Client: The target is the thiamine biosynthesis protein ThiS from Alcaligenaceae: MTTISISVNGLERTVEQGTTLAALVEQLQTEARQETDPTAVATAVNEIFVSRSARETYTLQANDAVFTFSPITGG

The starting nanobody, numbered sequentially, is: EVQLVESGGGLVQTGGSLRLSCTASGSISIFKIMGWYRQVPGTQYELVAGILSSGSEEYEDSVKGRFTISRDNAKNTLYLQMNSLKPEDTGMYYCAGKERFSLGPSWGQGTQVTVSS

Predicted structure:
């Protein structure tokens, strides 16, 4: 199993190689016990928004800086 | 803690326009992402528009071409220009901003937008 290192909201995170941005968003929402409605989430990679429809085709790369924006995140 | 206060909501007819303002108690330059959410009570929040500190903008498909997000760092204010309003745009509109290390955004109290047919 190969993993890569990225940052999410300024914090380091390891994901499996081949993980899409859509899958990452789903993982983050599950961990925060939030609903998994992608219409409530905005995402950016390396200072550029990635649209909801593009998330399923965007494969995360090592050292990507991901920012998420959602109405609720747990502490 | 930076506080956000929305204004500019109201009652408007279909096809009308409104401009929402979100004034911060401090510098909005601390936010990596700012945006506008809306909610009809009893439903989930929907992201309407977002803007990054880099200037990149994102819009919900249903509002593209009708709504414009902007910010004025000198006035510490985020705006949403809403044109060609439709009844389905009715809802409570919230301004939100997220700093780099925070887990969740800072929220305003909301401003009501009602679009009559």
């Amino acid at each position: 199993m190969t993993t890569i290192s990225i940052s999410v909201n300024g914090l380091e995170r390891t994901v499996e190689q081949g993980t899409t941005l859509a899958a990452l968003v789903e993982q983050l929402q599950t961990e925060a016990r939030q609903e998994t409605d992608p219409t409530a989430v905005a995402t950016a990679v390396n200072e550029i928004f990635v649209s909801r429809s593009a998330r399923e085709t965007y494969t995360l790369q090592a050292n990507d800086a991901v920012f998420t924006f959602s109405p609720i995140t747990g502490g | 803690e930076v506080q956000l206060v929305e204004s500019g909501g109201g009652l408007v007819q279909t096809g009308g326009s409104l401009r929402l303002s979100c004034t911060a108690s401090g510098s909005i330059s601390i936010f990596k992402i700012m945006g506008w959410y809306r909610q009809v009570p009893g439903t989930q929040y929907e992201l309407v528009a977002g803007i990054l500190s880099s200037g990149s903008e994102e819009y919900e498909d249903s509002v593209k071409g009708r709504f414009t997000i902007s910010r004025d760092n000198a006035k510490n204010t985020l705006y949403l220009q809403m044109n060609s309003l439709k009844p389905e745009d009715t809802g409570m509109y919230y301004c939100a901003g997220k700093e780099r290390f925070s887990l969740g955004p800072s929220w305003g109290q909301g401003t009501q937008v009602t679009v009559s047919s």

Consultant: Every structure and binding outcome here is computed rather than measured.

Client: In the first trial, do I33P, G50P and P105V raise, lower or preserve predicted binding?

Consultant: They lower it, and the complex cannot be modelled reliably. In the parent, binder I33 rests against target F67 and F69, binder P105 also meets F69, and binder G50 grazes target F49. The new prolines may distort the backbone, but no single substitution can be blamed.

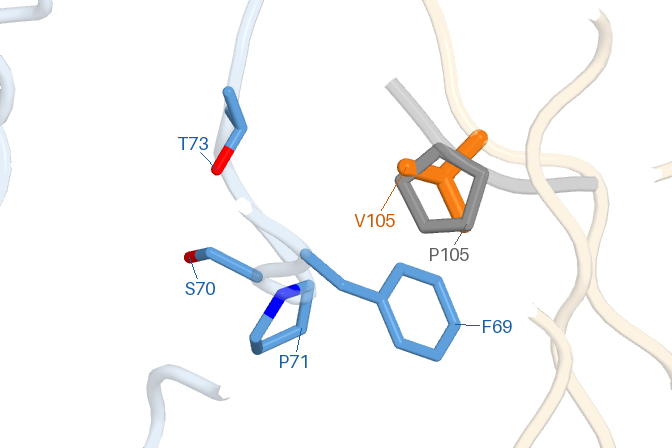
P105V near target F69, S70 and P71, with the old side chain gray, the new one orange and target residues blue. Throughout, dashed lines are the polar contacts of just the one model drawn; some don't hold up in repeat predictions, and the text doesn't count them.

Client: Do L52D, E58L and G97S improve recognition?

Consultant: No, predicted recognition worsens, with no dependable placement. In CDR2, L52 lies against target A44, E47, I48 and F49, and E58 against target F49 and S51; G97 in CDR3 only brushes target F69. Aspartate at 52 plausibly suits neither the nonpolar patch nor the acidic E47.

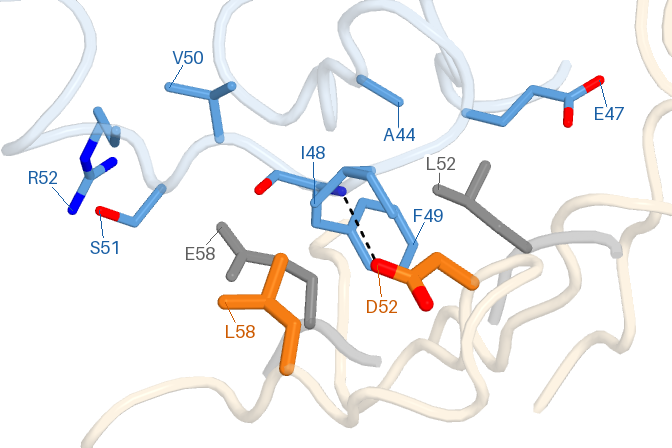
L52D and E58L with target A44, E47, I48, F49 and S51.

Client: Do L52F and E58K hurt or help?

Consultant: They are predicted to hurt, again leaving the placement uncertain. Phenylalanine may be too bulky for leucine's spot, or lysine may sit poorly near target R52.

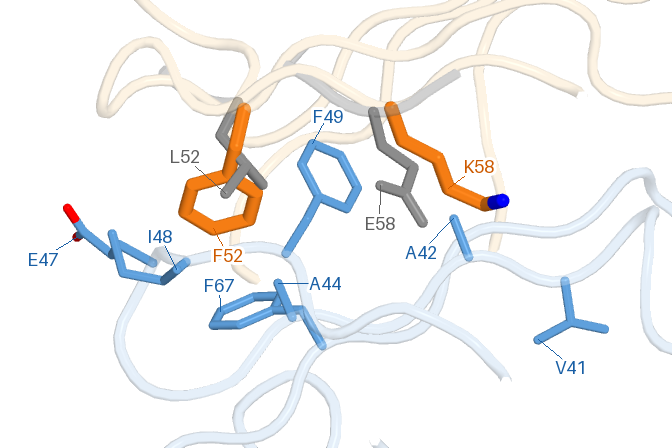
L52F and E58K with target A44, E47, I48 and F49.

Client: Would S56L with K98P hurt the grip?

Consultant: Yes, modelled binding weakens, and no trustworthy arrangement emerges. Binder S56 only skims the target, but K98 lies along target N9, T68 and F69. Proline could sacrifice that reach and bend CDR3.

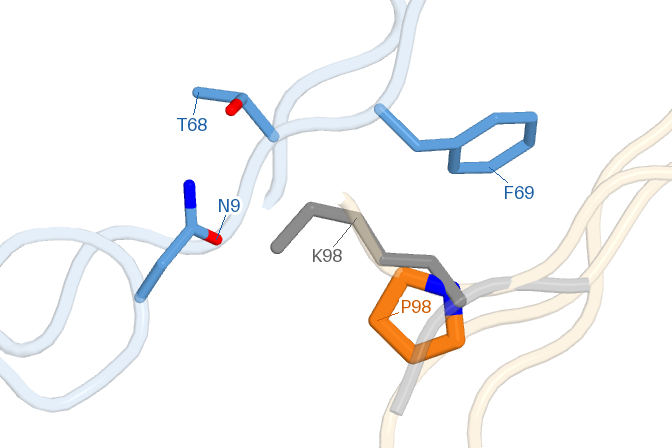
K98P with target N9, T68 and F69.

Client: With S56N, E57T and P105L, is the binder stronger or weaker?

Consultant: Stronger, by prediction, so this becomes the parent. Binder N56 hydrogen-bonds to the backbone of target F49, which serine hardly reached. Binder L105 keeps proline's contact with target F69 and adds S70. Position 57 still only grazes target F49. Either new contact could account for the gain.

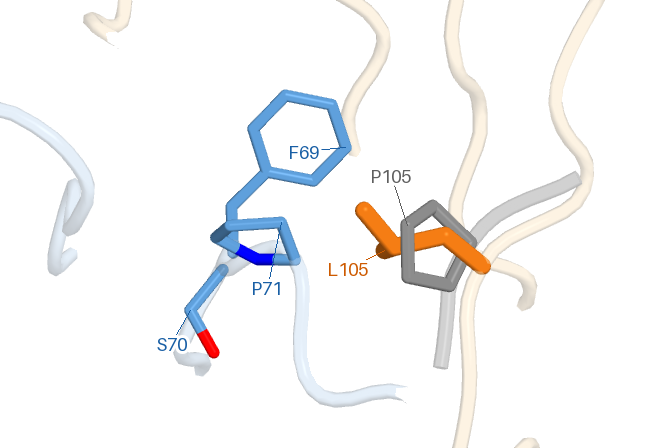
P105L with target F69, S70 and P71.

Client: Do S54N and G97H raise, lower or preserve binding?

Consultant: They lower predicted binding. Binder N54 forms a hydrogen bond to the backbone of target E47, which serine only brushes in this parent, while H97, like glycine, scarcely meets target F69. These contacts do not explain the decline.

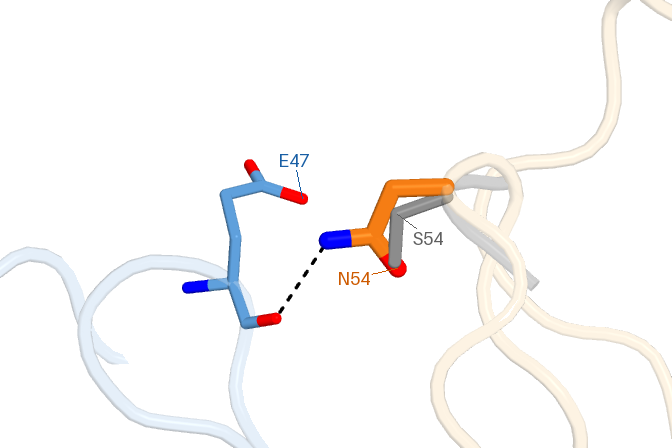
S54N beside target E47.

Client: Does S102L improve recognition?

Consultant: No, predicted recognition is about the same, and the parent stays. Neither residue makes lasting contact with the target from this CDR3 position, so the extra hydrophobic surface apparently goes unused.

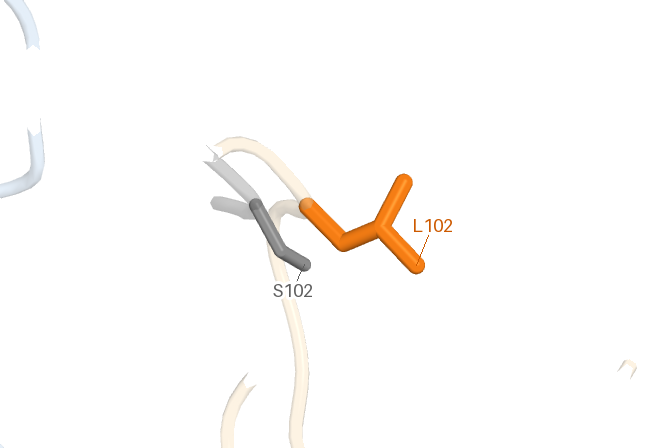
S102L, with no target residue close enough to draw.

Client: Do I33T, S54P and S102D hurt or help?

Consultant: They hurt badly in the prediction, leaving no reliable complex. Binder I33 lies against target F69, and threonine offers that ring less nonpolar surface. S54 and S102 have little or no contact, though proline could reshape CDR2 and aspartate adds a charge.

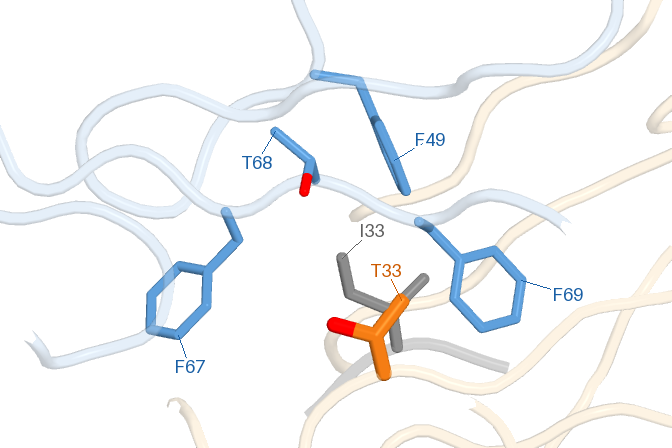
I33T with target F49, F67 and F69.

Client: Would M34S, N56F and K98N hurt the grip?

Consultant: Yes, expected binding is far weaker, and the placement is unresolved. Phenylalanine cannot make N56's hydrogen bond to target F49, and asparagine is shorter than the lysine lying along target T68 and F69. Binder M34 hardly meets the target but may support the nanobody's core.

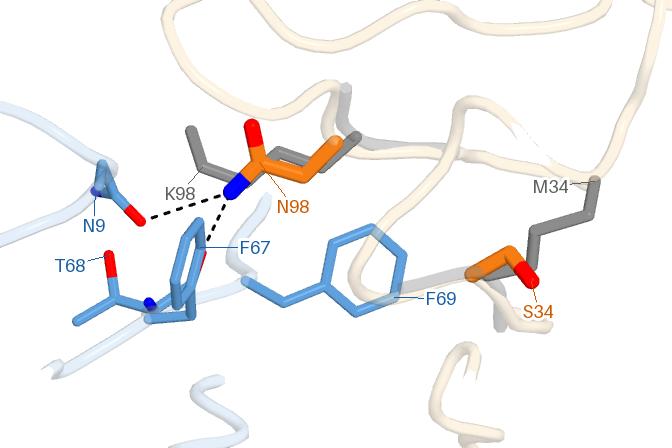
K98N and M34S with target N9, F67, T68 and F69.

Client: With N56Q and T57E, is the binder stronger or weaker?

Consultant: Weaker, as modelled. Binder Q56 keeps the hydrogen bond to target F49 and also leans on I48 and F49, while position 57 remains marginal. The contacts offer no clear reason for the loss.

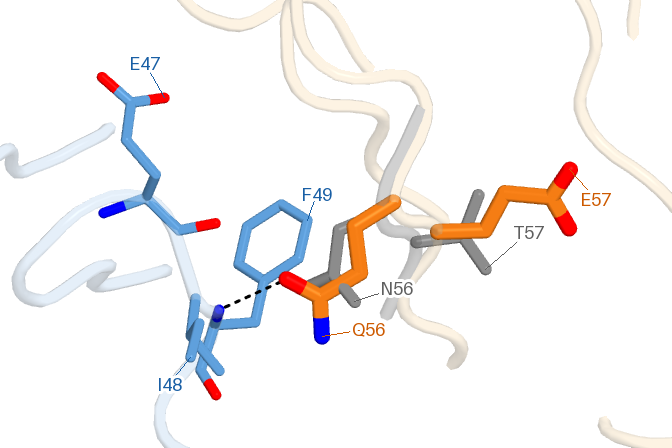
N56Q and T57E with target E47, I48 and F49.

Client: Does E58I raise, lower or preserve binding?

Consultant: It raises predicted binding and is carried forward. The parent's glutamate meets target F49, whereas isoleucine meets both F49 and S51. A nonpolar side chain probably suits the aromatic ring better than a charged one. The earlier leucine here came with other substitutions, so it says little against this.

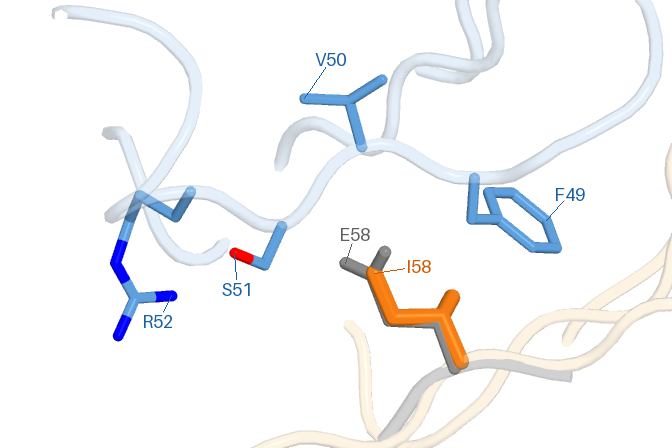
E58I with target F49, S51 and R52.

Client: Do S102T and L103F improve recognition?

Consultant: Yes, predicted recognition improves, giving a new parent. Neither position had steady contact before. Now binder F103 settles against target V8 and N9, its backbone bonding to target T73, while T102 brushes N9. Binder K98 gains a hydrogen bond to N9 too. This seems to outweigh losing binder Y37's bond to the target F69 backbone and binder E60's salt bridge with target R52. The ring is the likelier contributor, though it is not tested alone.

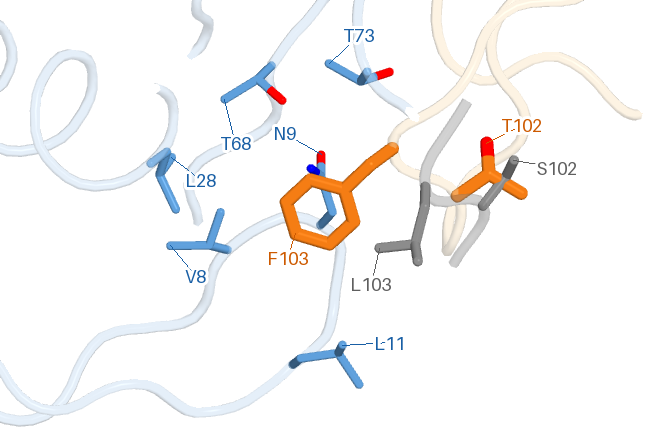
L103F and S102T with target V8, N9, L28 and T73.

Client: Do K98L and F101G hurt or help?

Consultant: They help in the prediction, and both are kept. Binder L98 retains contact with target F69 but gives up lysine's contacts with N9 and T68, including the hydrogen bond. Binder G101 trades phenylalanine's contact with target G10 for a backbone-to-backbone bond with N9. The backbone of binder T102 also bonds to N9, and F103 reaches target L28. Glycine's flexibility may let the loop nestle closer.

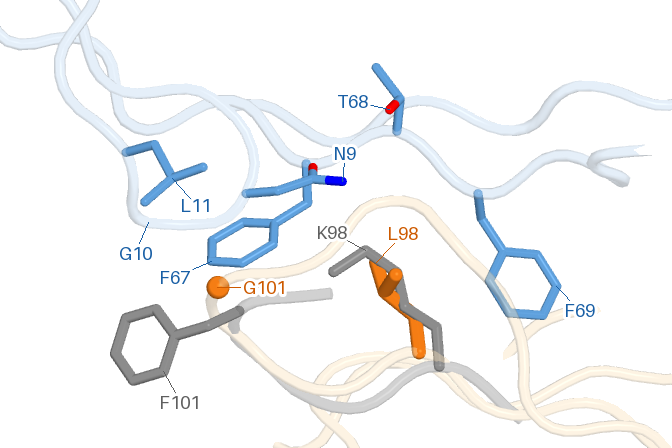
K98L and F101G with target N9, G10, T68 and F69.

Client: Would N56Y hurt the grip?

Consultant: Yes, modelled binding weakens. Tyrosine lies against target I48 and F49 but loses asparagine's hydrogen bond to the F49 backbone. That bond probably matters, although the glutamine variant suggests that keeping it is no guarantee.

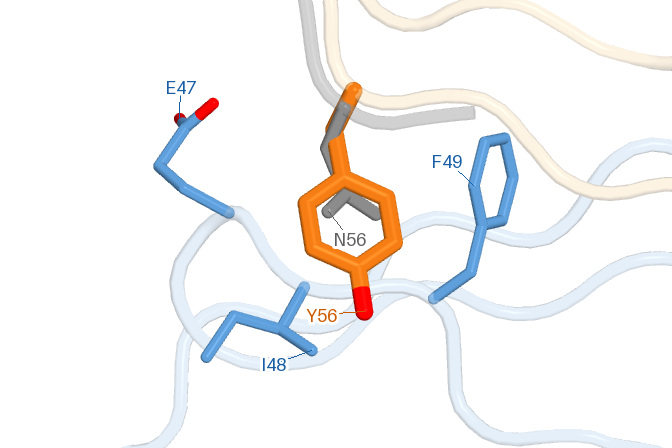
N56Y with target E47, I48 and F49.

Client: With S54N, G101L and L105K, is the binder stronger or weaker?

Consultant: Much weaker, by prediction. Binder L101 loses glycine's bond to target N9 and finds no steady contact. N54 bonds to the backbone of target E47, replacing serine's bond to that residue. K105 still meets target F69 and bonds to the S70 backbone, but brings charge beside the ring. The framework also shifts: despite a few new contacts elsewhere, binder Y37 loses its bond to target A40, and binder L47 leaves A40 and F69. The blame cannot be apportioned.

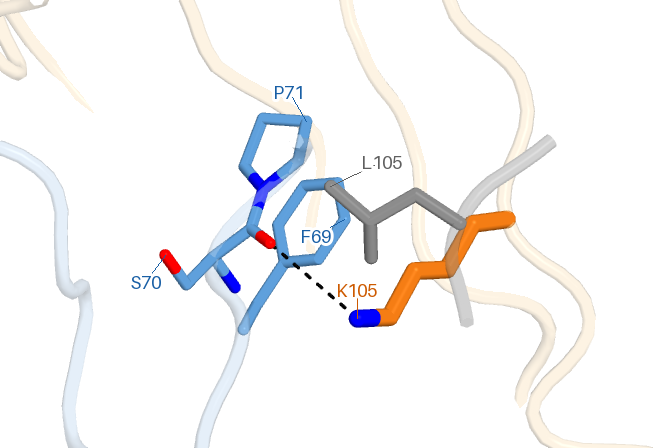
L105K with target F69, S70 and P71.

Client: Do R100D and L105I raise, lower or preserve binding?

Consultant: They lower predicted binding. Binder D100 still meets target F67, and I105 still meets F69 and S70. Binder A96 gains target F69 and F103 gains target L11, while binder L47 loses target A40. This explains little, though aspartate may suit the F67 ring less well than arginine.

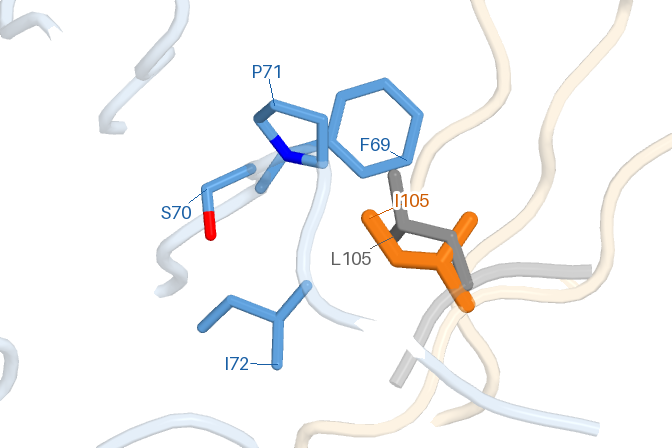
L105I with target F69, S70, P71 and I72.

Client: Which design is best overall, and what does this target want?

Consultant: The best carries S56N, E57T, E58I, K98L, F101G, S102T, L103F and P105L. Its interface is confidently modelled, and it is predicted to bind far better than the start: EVQLVESGGGLVQTGGSLRLSCTASGSISIFKIMGWYRQVPGTQYELVAGILSSGNTIYEDSVKGRFTISRDNAKNTLYLQMNSLKPEDTGMYYCAGLERGTFGLSWGQGTQVTVSS

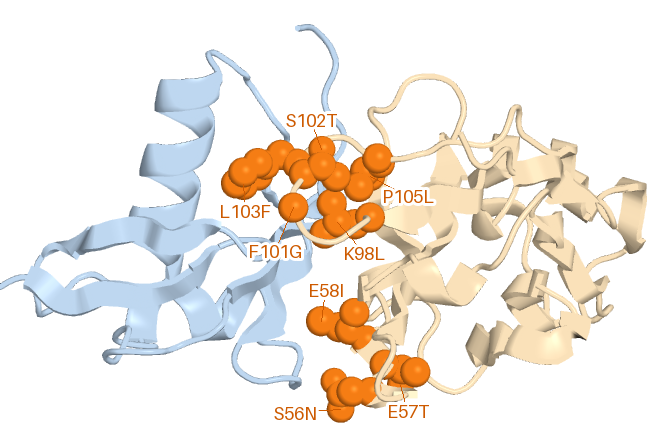
The final complex, with the target pale blue, the binder pale orange and side chains that differ from the start as orange spheres.

The predictions favor nonpolar cover for the target's aromatic strand residues. Binder I33, Y37, L47, L98 and L105 surround target F69, while binder I33, L52 and I58 meet target F49. Binder K32 and R100 flank target F67, and W107 rests on target P71.

Around this center, they favor well-placed polar partners: binder N56 for the target F49 backbone, K32 and S54 for target E47, and E60 for target R52. In CDR3, they favor glycine at 101, whose backbone joins that of T102 in bonding to target N9, and an aromatic ring at 103 against target V8 and L28.

They disfavor tyrosine at 56 and, less certainly because the substitutions come in groups, new prolines in or beside the binding loops, replacing L52, asparagine at 54, leucine at 101 and aspartate at 100.